User: My target is a YybH family protein from Streptosporangiaceae: MMAEHAQSLSPVNSQVRQKALRPQDLQPLFVERVNARDLEGLEELYEPDAALHYPAGHIAQGIEEIRLVLRDFLAAEPLMTAEPVSAVLAGDLALTSGVWTMEIAGPDGRPFHATGQTAEVARRQADGTWRMIIDEPDFVRPRD
My starting design is a 63-residue minibinder: PPSLSKLRAYLAIIANAMRQLALQAEENPSDDLEEKYEELMEMYESLKEEEEEEEERERRRRR

The predicted pose of the binder on its target:
Amino acid sequence: MMAEHAQSLSPVNSQVRQKALRPQDLQPLFVERVNARDLEGLEELYEPDAALHYPAGHIAQGIEEIRLVLRDFLAAEPLMTAEPVSAVLAGDLALTSGVWTMEIAGPDGRPFHATGQTAEVARRQADGTWRMIIDEPDFVRPRD
Amino acid sequence: PPSLSKLRAYLAIIANAMRQLALQAEENPSDDLEEKYEELMEMYESLKEEEEEEEERERRRRR
């Protein structure tokens, strides 16, 4: 029962999410929304036609599939960090990269820690903000 | 018992961790990394069995 929601109208401003002003801002926004369990906010970081390569071997094509993948991911209640590493812009496109960490309570209840690398292709929107069109959170780079 | 969503999340996360350990071991082999990889593989296989059982239970409930 939301009887006190005369106040729900007053926090409408608190539901206006900050958008990515630079392409490299997408990674810290993603992490913030994961840690806040904000599925709708995560979806807003993608274009409707985006592709997400996650889990391994699976390409979620379009926002409806991406939502399902992200919903499952959030069920593990991960706590994440990310550090953007690079952003290379060409017109309305950017190739971004970064490193992330994640901690979960493992299936046996003990802490489980993981790290990885991500790469994304982002596109500038009509309002000047950025959204992902390709997201590769398990990016493997060749080494010399 | 964990939900199907949570089992799938665990499986995806552990698979990624195994890939990262394999990359580290390729660069700097050690018995410690090999042992950690095997521990993750056992956990993955156990969770995969759980996920398959839960999928089957959900199919039976719906049909």
């Amino acid at each position: 029962m939301m009887a006190e929601h005369a106040q729900s109208l007053s926090p409408v401003n608190s539901q206006v999410r900050q958008k990515a002003l630079r392409p490299q801002d997408l990674q810290p926004l993603f992490v913030e929304r994961v840690n806040a369990r904000d599925l709708e906010g995560l979806e807003e970081l993608y274009e409707p036609d985006a592709a997400l390569h996650y889990p391994a071997g699976h390409i979620a094509q379009g926002i409806e599939e991406i939502r399902l993948v992200l919903r499952d991911f959030l069920a593990a209640e991960p706590l994440m960090t990310a550090e953007p590493v690079s952003a290379v812009l060409a017109g309305d496109l950017a190739l971004t990269s970064g490193v992330w960490t994640m901690e979960i309570a493992g299936p046996d209840g003990r802490p489980f820690h993981a790290t990885g690398q991500t790469a994304e292709v982002a596109r500038r929107q009509a309002d000047g903000t950025w959204r992902m069109i390709i997201d590769e959170p398990d990016f493997v780079r060749p080494r010399d | 018992p964990p939900s199907l969503s949570k089992l799938r999340a665990y499986l995806a996360i552990i698979a990624n961790a195994m890939r990262q350990l394999a990359l580290q071991a390729e660069e700097n082999p050690s018995d410690d990394l090999e042992e950690k990889y095997e521990e993750l593989m056992e956990m993955y296989e156990s969770l995969k069995e759980e996920e398959e059982e839960e999928e089957e239970r959900e199919r039976r409930r719906r049909r």
Where do they meet?

Expert: The structures and binding outcomes here are all computed, not measured. The binder's first helix lays A9, Y10 and I13 against a hydrophobic patch formed by target F73, A76, M102, I104 and F112. On either side, binder S5 hydrogen-bonds to target D72, and binder N16, R19 and Q20 engage target D138. From the second helix, L40 rests on target F112, and M43 and L47 on target P107.

User: Is a candidate with the binder edits K6V and A9F predicted to bind more strongly?

Expert: No, it is predicted to bind far more weakly than the start. K6 originally lies against target A75, and A9 against target F73 and A76. The candidate cannot be placed reliably, so crowding by the phenylalanine is only a guess.

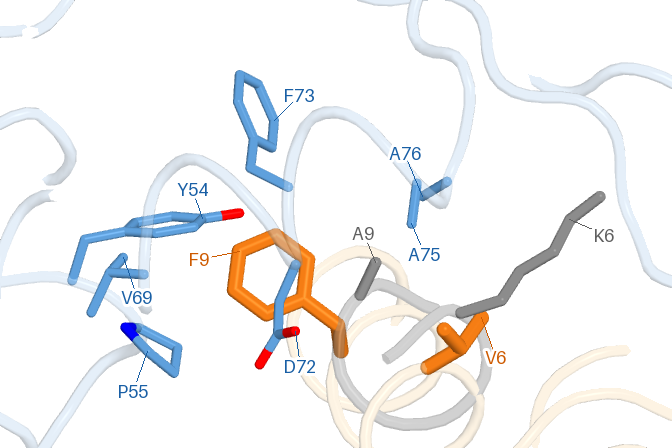
A9F and K6V near target F73, A75 and A76, with old side chains gray, new ones orange and target residues blue. Here and below, any dashes link polar atoms that lie close in one sampled model; only those that persist from model to model count as bonds in the text.

User: Is binding better after S5H and K6I, or not?

Expert: It is predicted to be far worse. The small S5 hydroxyl hydrogen-bonds to target D72, and K6 touches target A75. Histidine and branched isoleucine may fit poorly there, but no dependable structure shows which is responsible.

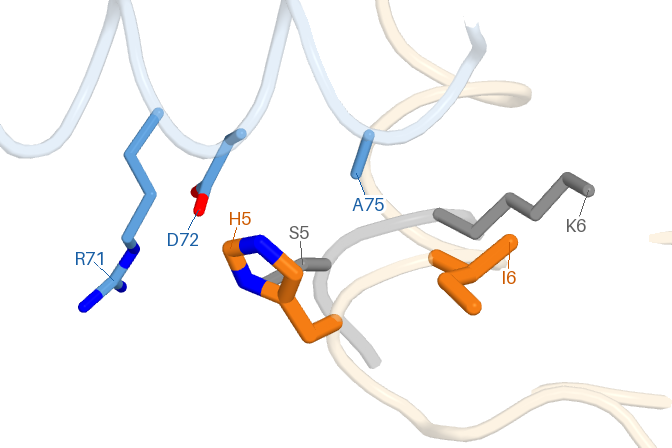
S5H and K6I near target R71, D72 and A75.

User: Choose one label for A9L with E27Q: beneficial, detrimental or neutral.

Expert: Neutral, as modelled. Leucine keeps alanine's contacts with target F73 and A76 and reaches P78, M102 and I104. However, the binder shifts, and its I13 leaves target F73 and I104, perhaps cancelling the gain. Binder position 27 makes no lasting contact either way.

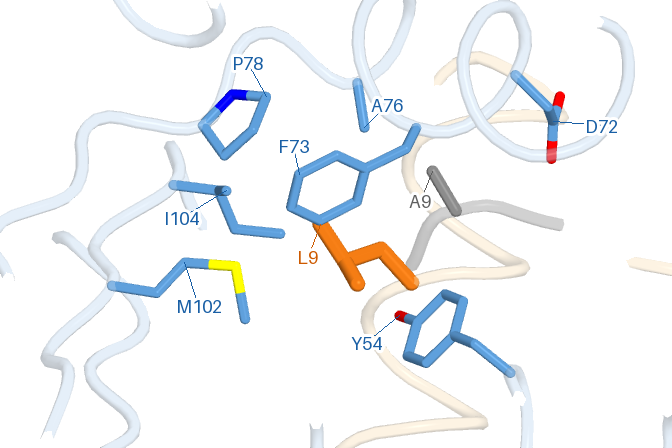
A9L among target F73, A76, P78, M102 and I104.

User: Are K6Q and L47M expected to enhance or reduce affinity?

Expert: They are expected to do neither. Methionine rests on target P107 as leucine does, while Q6 only grazes target A75 and E77. The binder moves, gaining a hydrogen bond from N16 to the target A56 backbone but losing S5's bond to target D72 and R19's salt bridge to target D138.

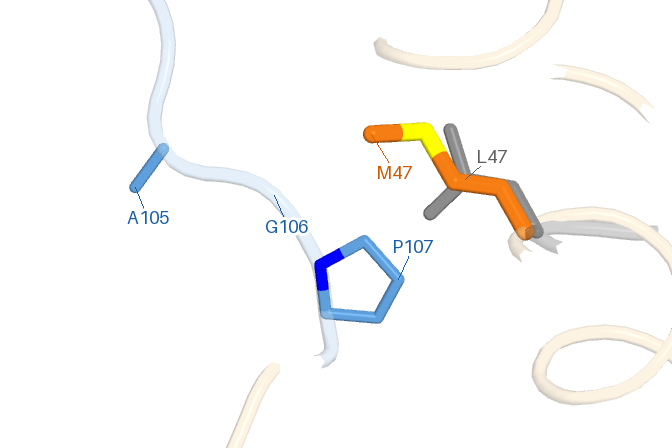
L47M near target A105, G106 and P107, with the old binder overlaid on the new pose.

User: Should I be worried or hopeful about A12R with E27L?

Expert: Worried, as binding is predicted to worsen. A12 nestles against target Y54 and P55, whereas arginine forms a salt bridge with target D72, to which binder S5 no longer hydrogen-bonds. R19 also loses its salt bridge, and L27 merely brushes target V140. The new charge pairing apparently cannot repay the losses.

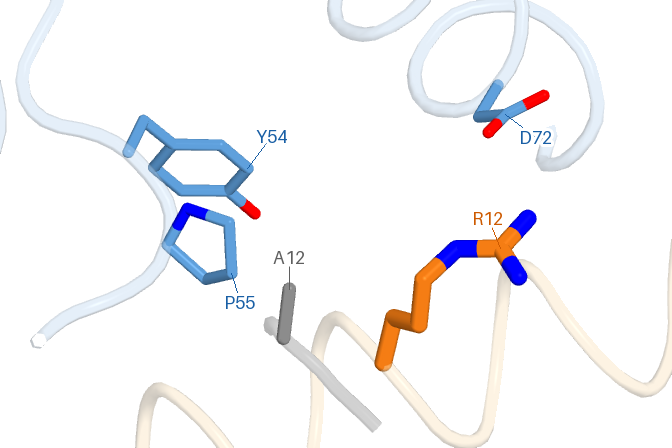
A12R near target Y54, P55 and D72.

User: What is the expected effect of I13M and Q20M, in short?

Expert: They are expected to diminish binding. M13 stays in the hydrophobic patch but exchanges target F112 for A76. M20 lies on target V140 and cannot donate glutamine's hydrogen bond to target D138, which also loses its salt bridge to binder R19. Either edit could be responsible.

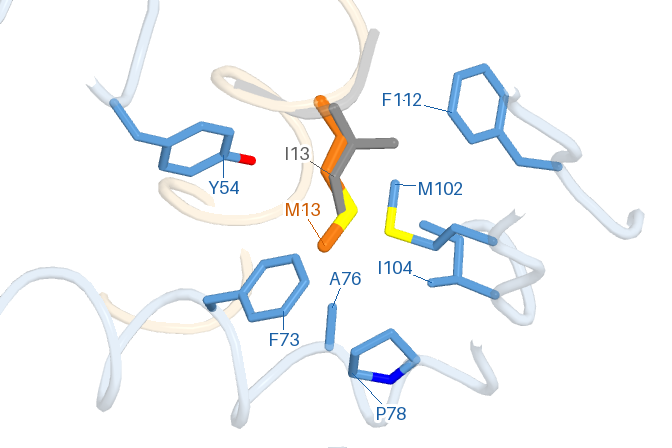
I13M among target F73, A76, M102, I104 and F112.

User: Is the candidate with A9F and A17Y predicted to bind more strongly?

Expert: No, the prediction is far weaker binding, with no trustworthy arrangement of the complex. Both edits replace a methyl with an aromatic side chain, at position 9 beside target F73 and A76, and at 17 near target F112. A9F has now fared badly with different partners, suggesting its ring is hard to accommodate.

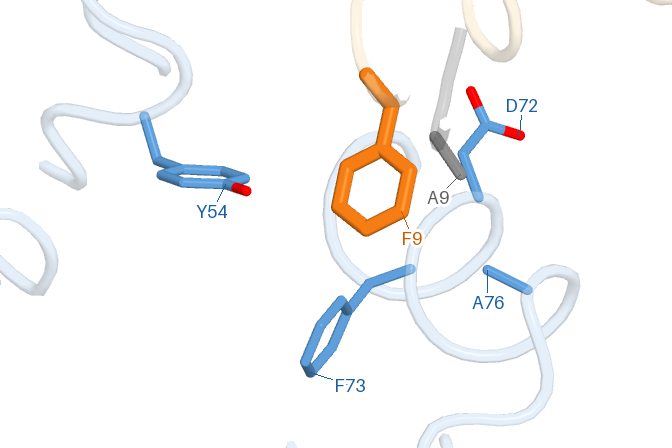
A9F near target Y54, D72, F73 and A76.

User: Do L23F and M43Y make binding better, or not?

Expert: They make predicted binding worse. F23 touches target V140 just as leucine does. Y43 gives up methionine's contact with target P107 to lie against D108 and R110, hydrogen-bonding to D108. Covering the nonpolar proline ring may be worth more than that bond.

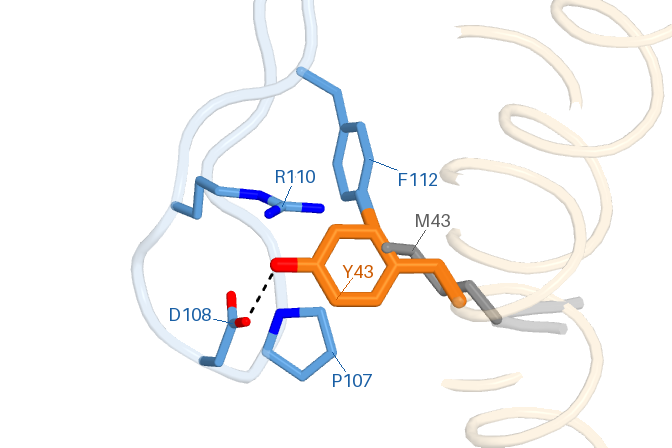
M43Y near target P107, D108 and R110.

User: Is R8Q with A9L beneficial, detrimental or neutral?

Expert: Strongly detrimental in the prediction, which finds no reliable placement. Originally R8 skims target D72, and A9 meets target F73 and A76. Since A9L is tolerated alongside E27Q, removing a positive charge near D72 is a suspect, though the combination may be the problem.

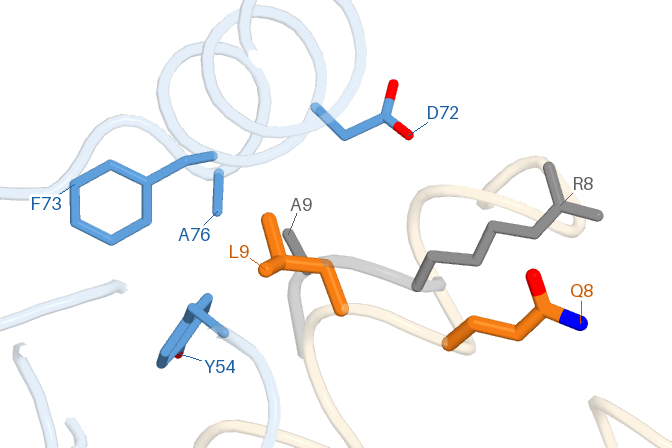
A9L and R8Q near target D72, F73 and A76.

User: Would you expect K6Y and E27H to raise or lower affinity?

Expert: They are expected to lower it. Binder position 6 moves from target A75 to A76 and hydrogen-bonds to the target A105 backbone, while binder Y10 loses that same bond, so this looks like a mere exchange. S5's hydrogen bond and R19's salt bridge also go, and H27 hardly reaches target P142.

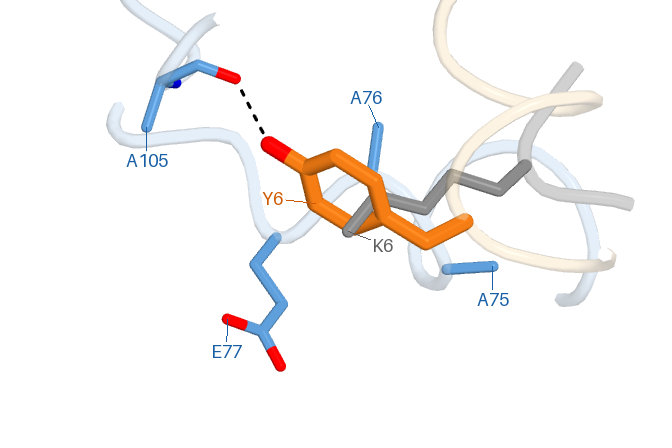
K6Y near target A75, A76 and A105.

User: I need a short answer on R19Q and E35R. What is their expected effect?

Expert: They are expected to enhance binding, and this candidate replaces the start as the best design so far. Q19 gives up arginine's salt bridge to target D138 and only grazes target A56. Binder N16 now lies against A56 and hydrogen-bonds to its backbone, while Q20 loses its bond to D138. Binder position 35 has no stable contact before or after. The N16 bond also appears in poorer candidates, so the contacts don't fully explain the gain.

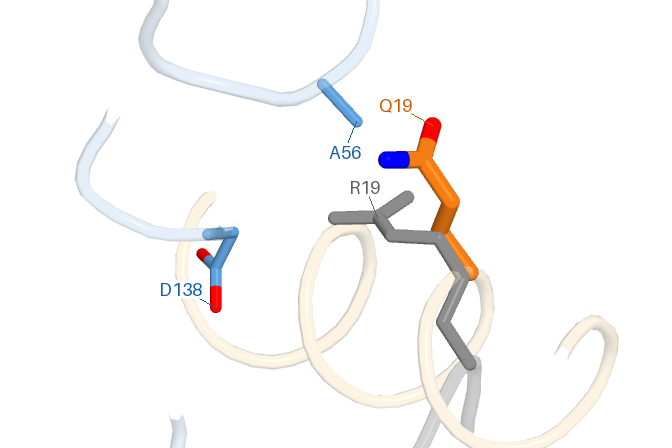
R19Q near target A56 and D138.

User: How should I feel about adding A12E and N16V to that design?

Expert: Concerned, since binding is predicted to worsen greatly. V16 touches target W100 and D138 but cannot make asparagine's hydrogen bonds to A56 and D138. E12 keeps target P55 but loses Y54, and binder S5 leaves target D72. Losing N16's bonds is a plausible cause, though the glutamate may contribute.

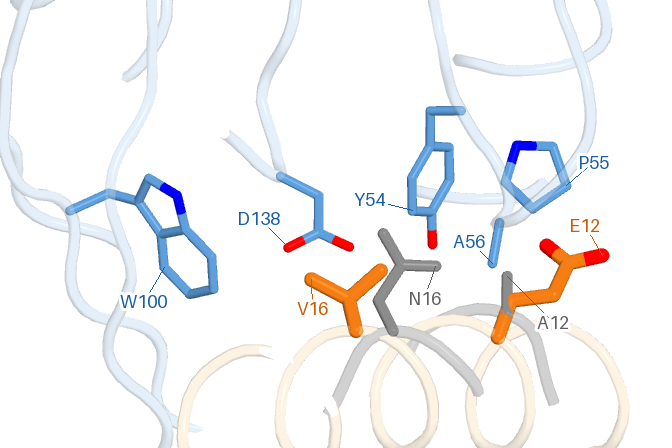
N16V and A12E near target Y54, P55, A56, W100 and D138.

User: Are A12W and Q20L predicted to strengthen binding?

Expert: No, modelled binding is far weaker, and the binder's position is uncertain. Tryptophan may be too large for alanine's place against target Y54 and P55. Leucine also removes the polar group of Q20, which lightly touches target D138 and V140.

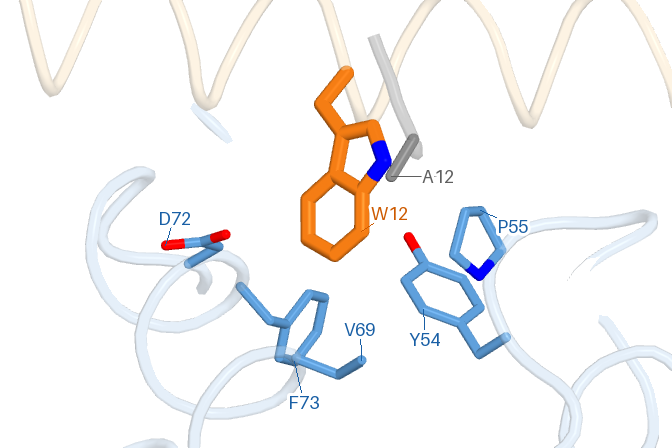
A12W near target Y54, P55, D72 and F73.

User: Is binding better with Q20K and L23I, or not?

Expert: Better, as predicted, and both edits join the best design so far. Where glutamine makes only light contact, K20 forms a salt bridge with target D138 and hydrogen-bonds to the target T115 backbone. I23 keeps leucine's contact with target V140. Giving the aspartate a positive partner again is the likelier explanation, though neither edit is tested alone.

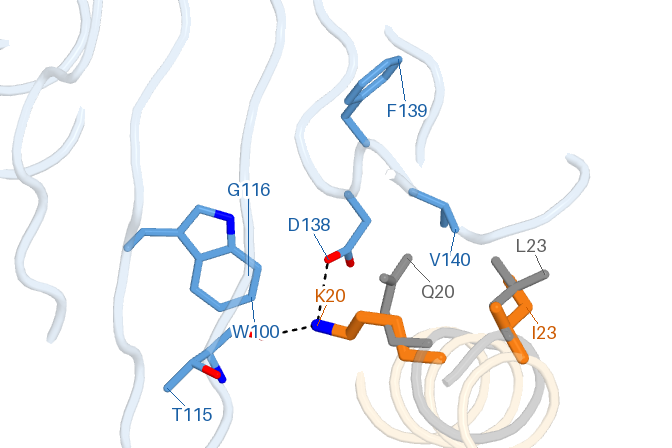
Q20K and L23I near target T115, D138 and V140.

User: Which label fits A12G with I14F: beneficial, detrimental or neutral?

Expert: Beneficial, by the prediction, so both are carried forward. I14 scarcely reaches target F112, whereas F14 lies against both F112 and P107, ring surfaces that suit an aromatic side chain. G12 has less contact than alanine with target Y54 and P55, but the binder's I13 backbone gains a hydrogen bond to Y54. Removing the methyl may make room for it.

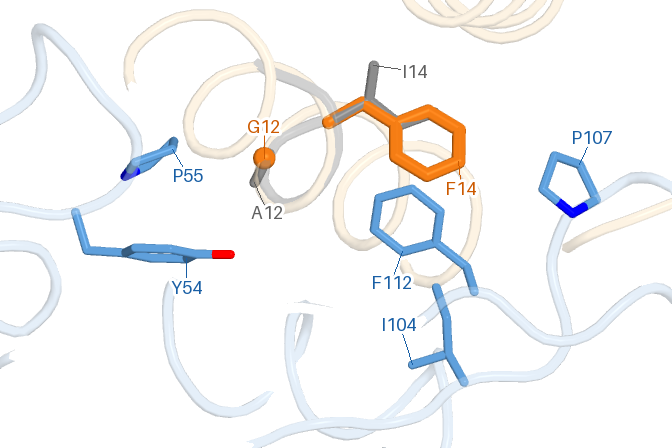
A12G and I14F near target Y54, P55, P107 and F112.

User: Are Y10M and A17W expected to be affinity-enhancing or affinity-reducing?

Expert: Expected to be reducing, relative to the best design so far. W17 extends beyond alanine's contact with target F112 to M102, I104 and A114. But M10 loses tyrosine's contacts with target I104 and P107 and its bond to the A105 backbone. The binder shifts and S5 leaves target D72, so the added hydrophobic contact seems not to compensate.

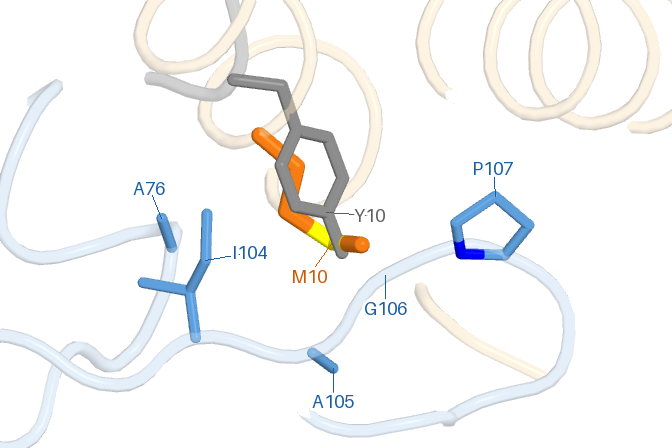
Y10M near target A76, I104, A105 and P107.

User: Briefly, what should P2R and E38N do to binding?

Expert: They are expected to have little effect, and neither is kept. Unlike proline, R2 reaches from the binder's opening loop to target P107 and hydrogen-bonds to its backbone. Binder position 38 stays out of the interface. A bond from a flexible chain end may simply be worth little.

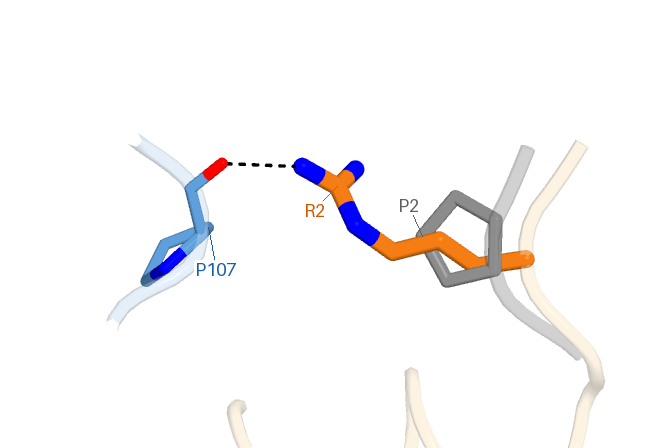
P2R beside target P107.

User: Are Y10K and Q19I cause for hope or for worry?

Expert: Worry, because predicted binding is far worse. K10 keeps target I104 and the bond to A105 but loses tyrosine's contacts with G106 and P107. I19 settles against target A56, which glutamine only brushes, and binder S5 leaves target D72. Together with Y10M, this suggests that the ring matters beyond its hydrogen bond.

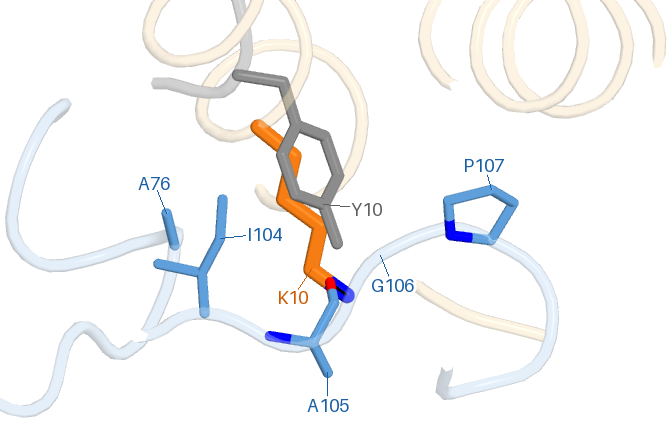
Y10K near target I104, A105, G106 and P107.

User: Is the candidate with E26A and E27A predicted to bind more strongly?

Expert: No, predicted binding is comparable, and the edits are not kept. Neither binder position holds a lasting target contact as glutamate or alanine, which probably explains the indifference.

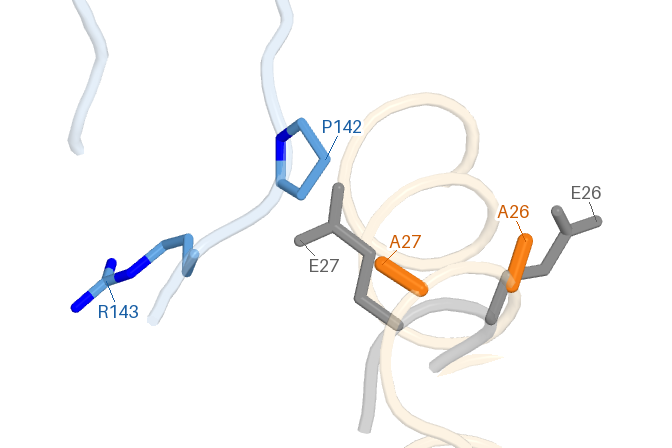
E26A and E27A with target P142 and R143.

User: Which design is best overall?

Expert: The one carrying A12G, I14F, R19Q, Q20K, L23I and E35R: PPSLSKLRAYLGIFANAMQKLAIQAEENPSDDLERKYEELMEMYESLKEEEEEEEERERRRRR
It is predicted to bind far better than the start, and its interface is modelled with confidence.

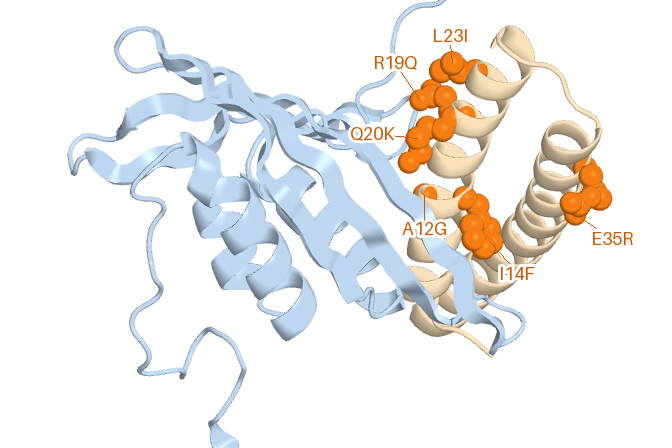
The whole final complex, with the target pale blue, the binder pale orange and side chains that differ from the start as orange spheres.

User: What does this target want from a binder?

Expert: The predictions favor a helix with a hydrophobic middle and polar contacts on either side. Because the edits come in pairs, each position's preference is an inference.

In the middle, they favor small residues at binder 9 and 12, facing target F73 and Y54 respectively, with branched I13 in the hydrophobic patch. Aromatic Y10 and F14 cover the target's I104, P107 and F112, supported by nonpolar L40, M43 and L47 on the binder's second helix.

On one side, binder S5 and R8 meet target D72. On the other, the binder's N16 amide links target A56 and D138, positive K20 pairs with D138, and aliphatic I23 covers target V140.

The predictions argue against phenylalanine at binder 9, large or charged residues at 12, and removing the ring at 10 or the amide at 16. Edits at 2, 26, 27 and 38 show no advantage, and extra contacts bring no predicted gain in candidates where the binder shifts and loses existing ones.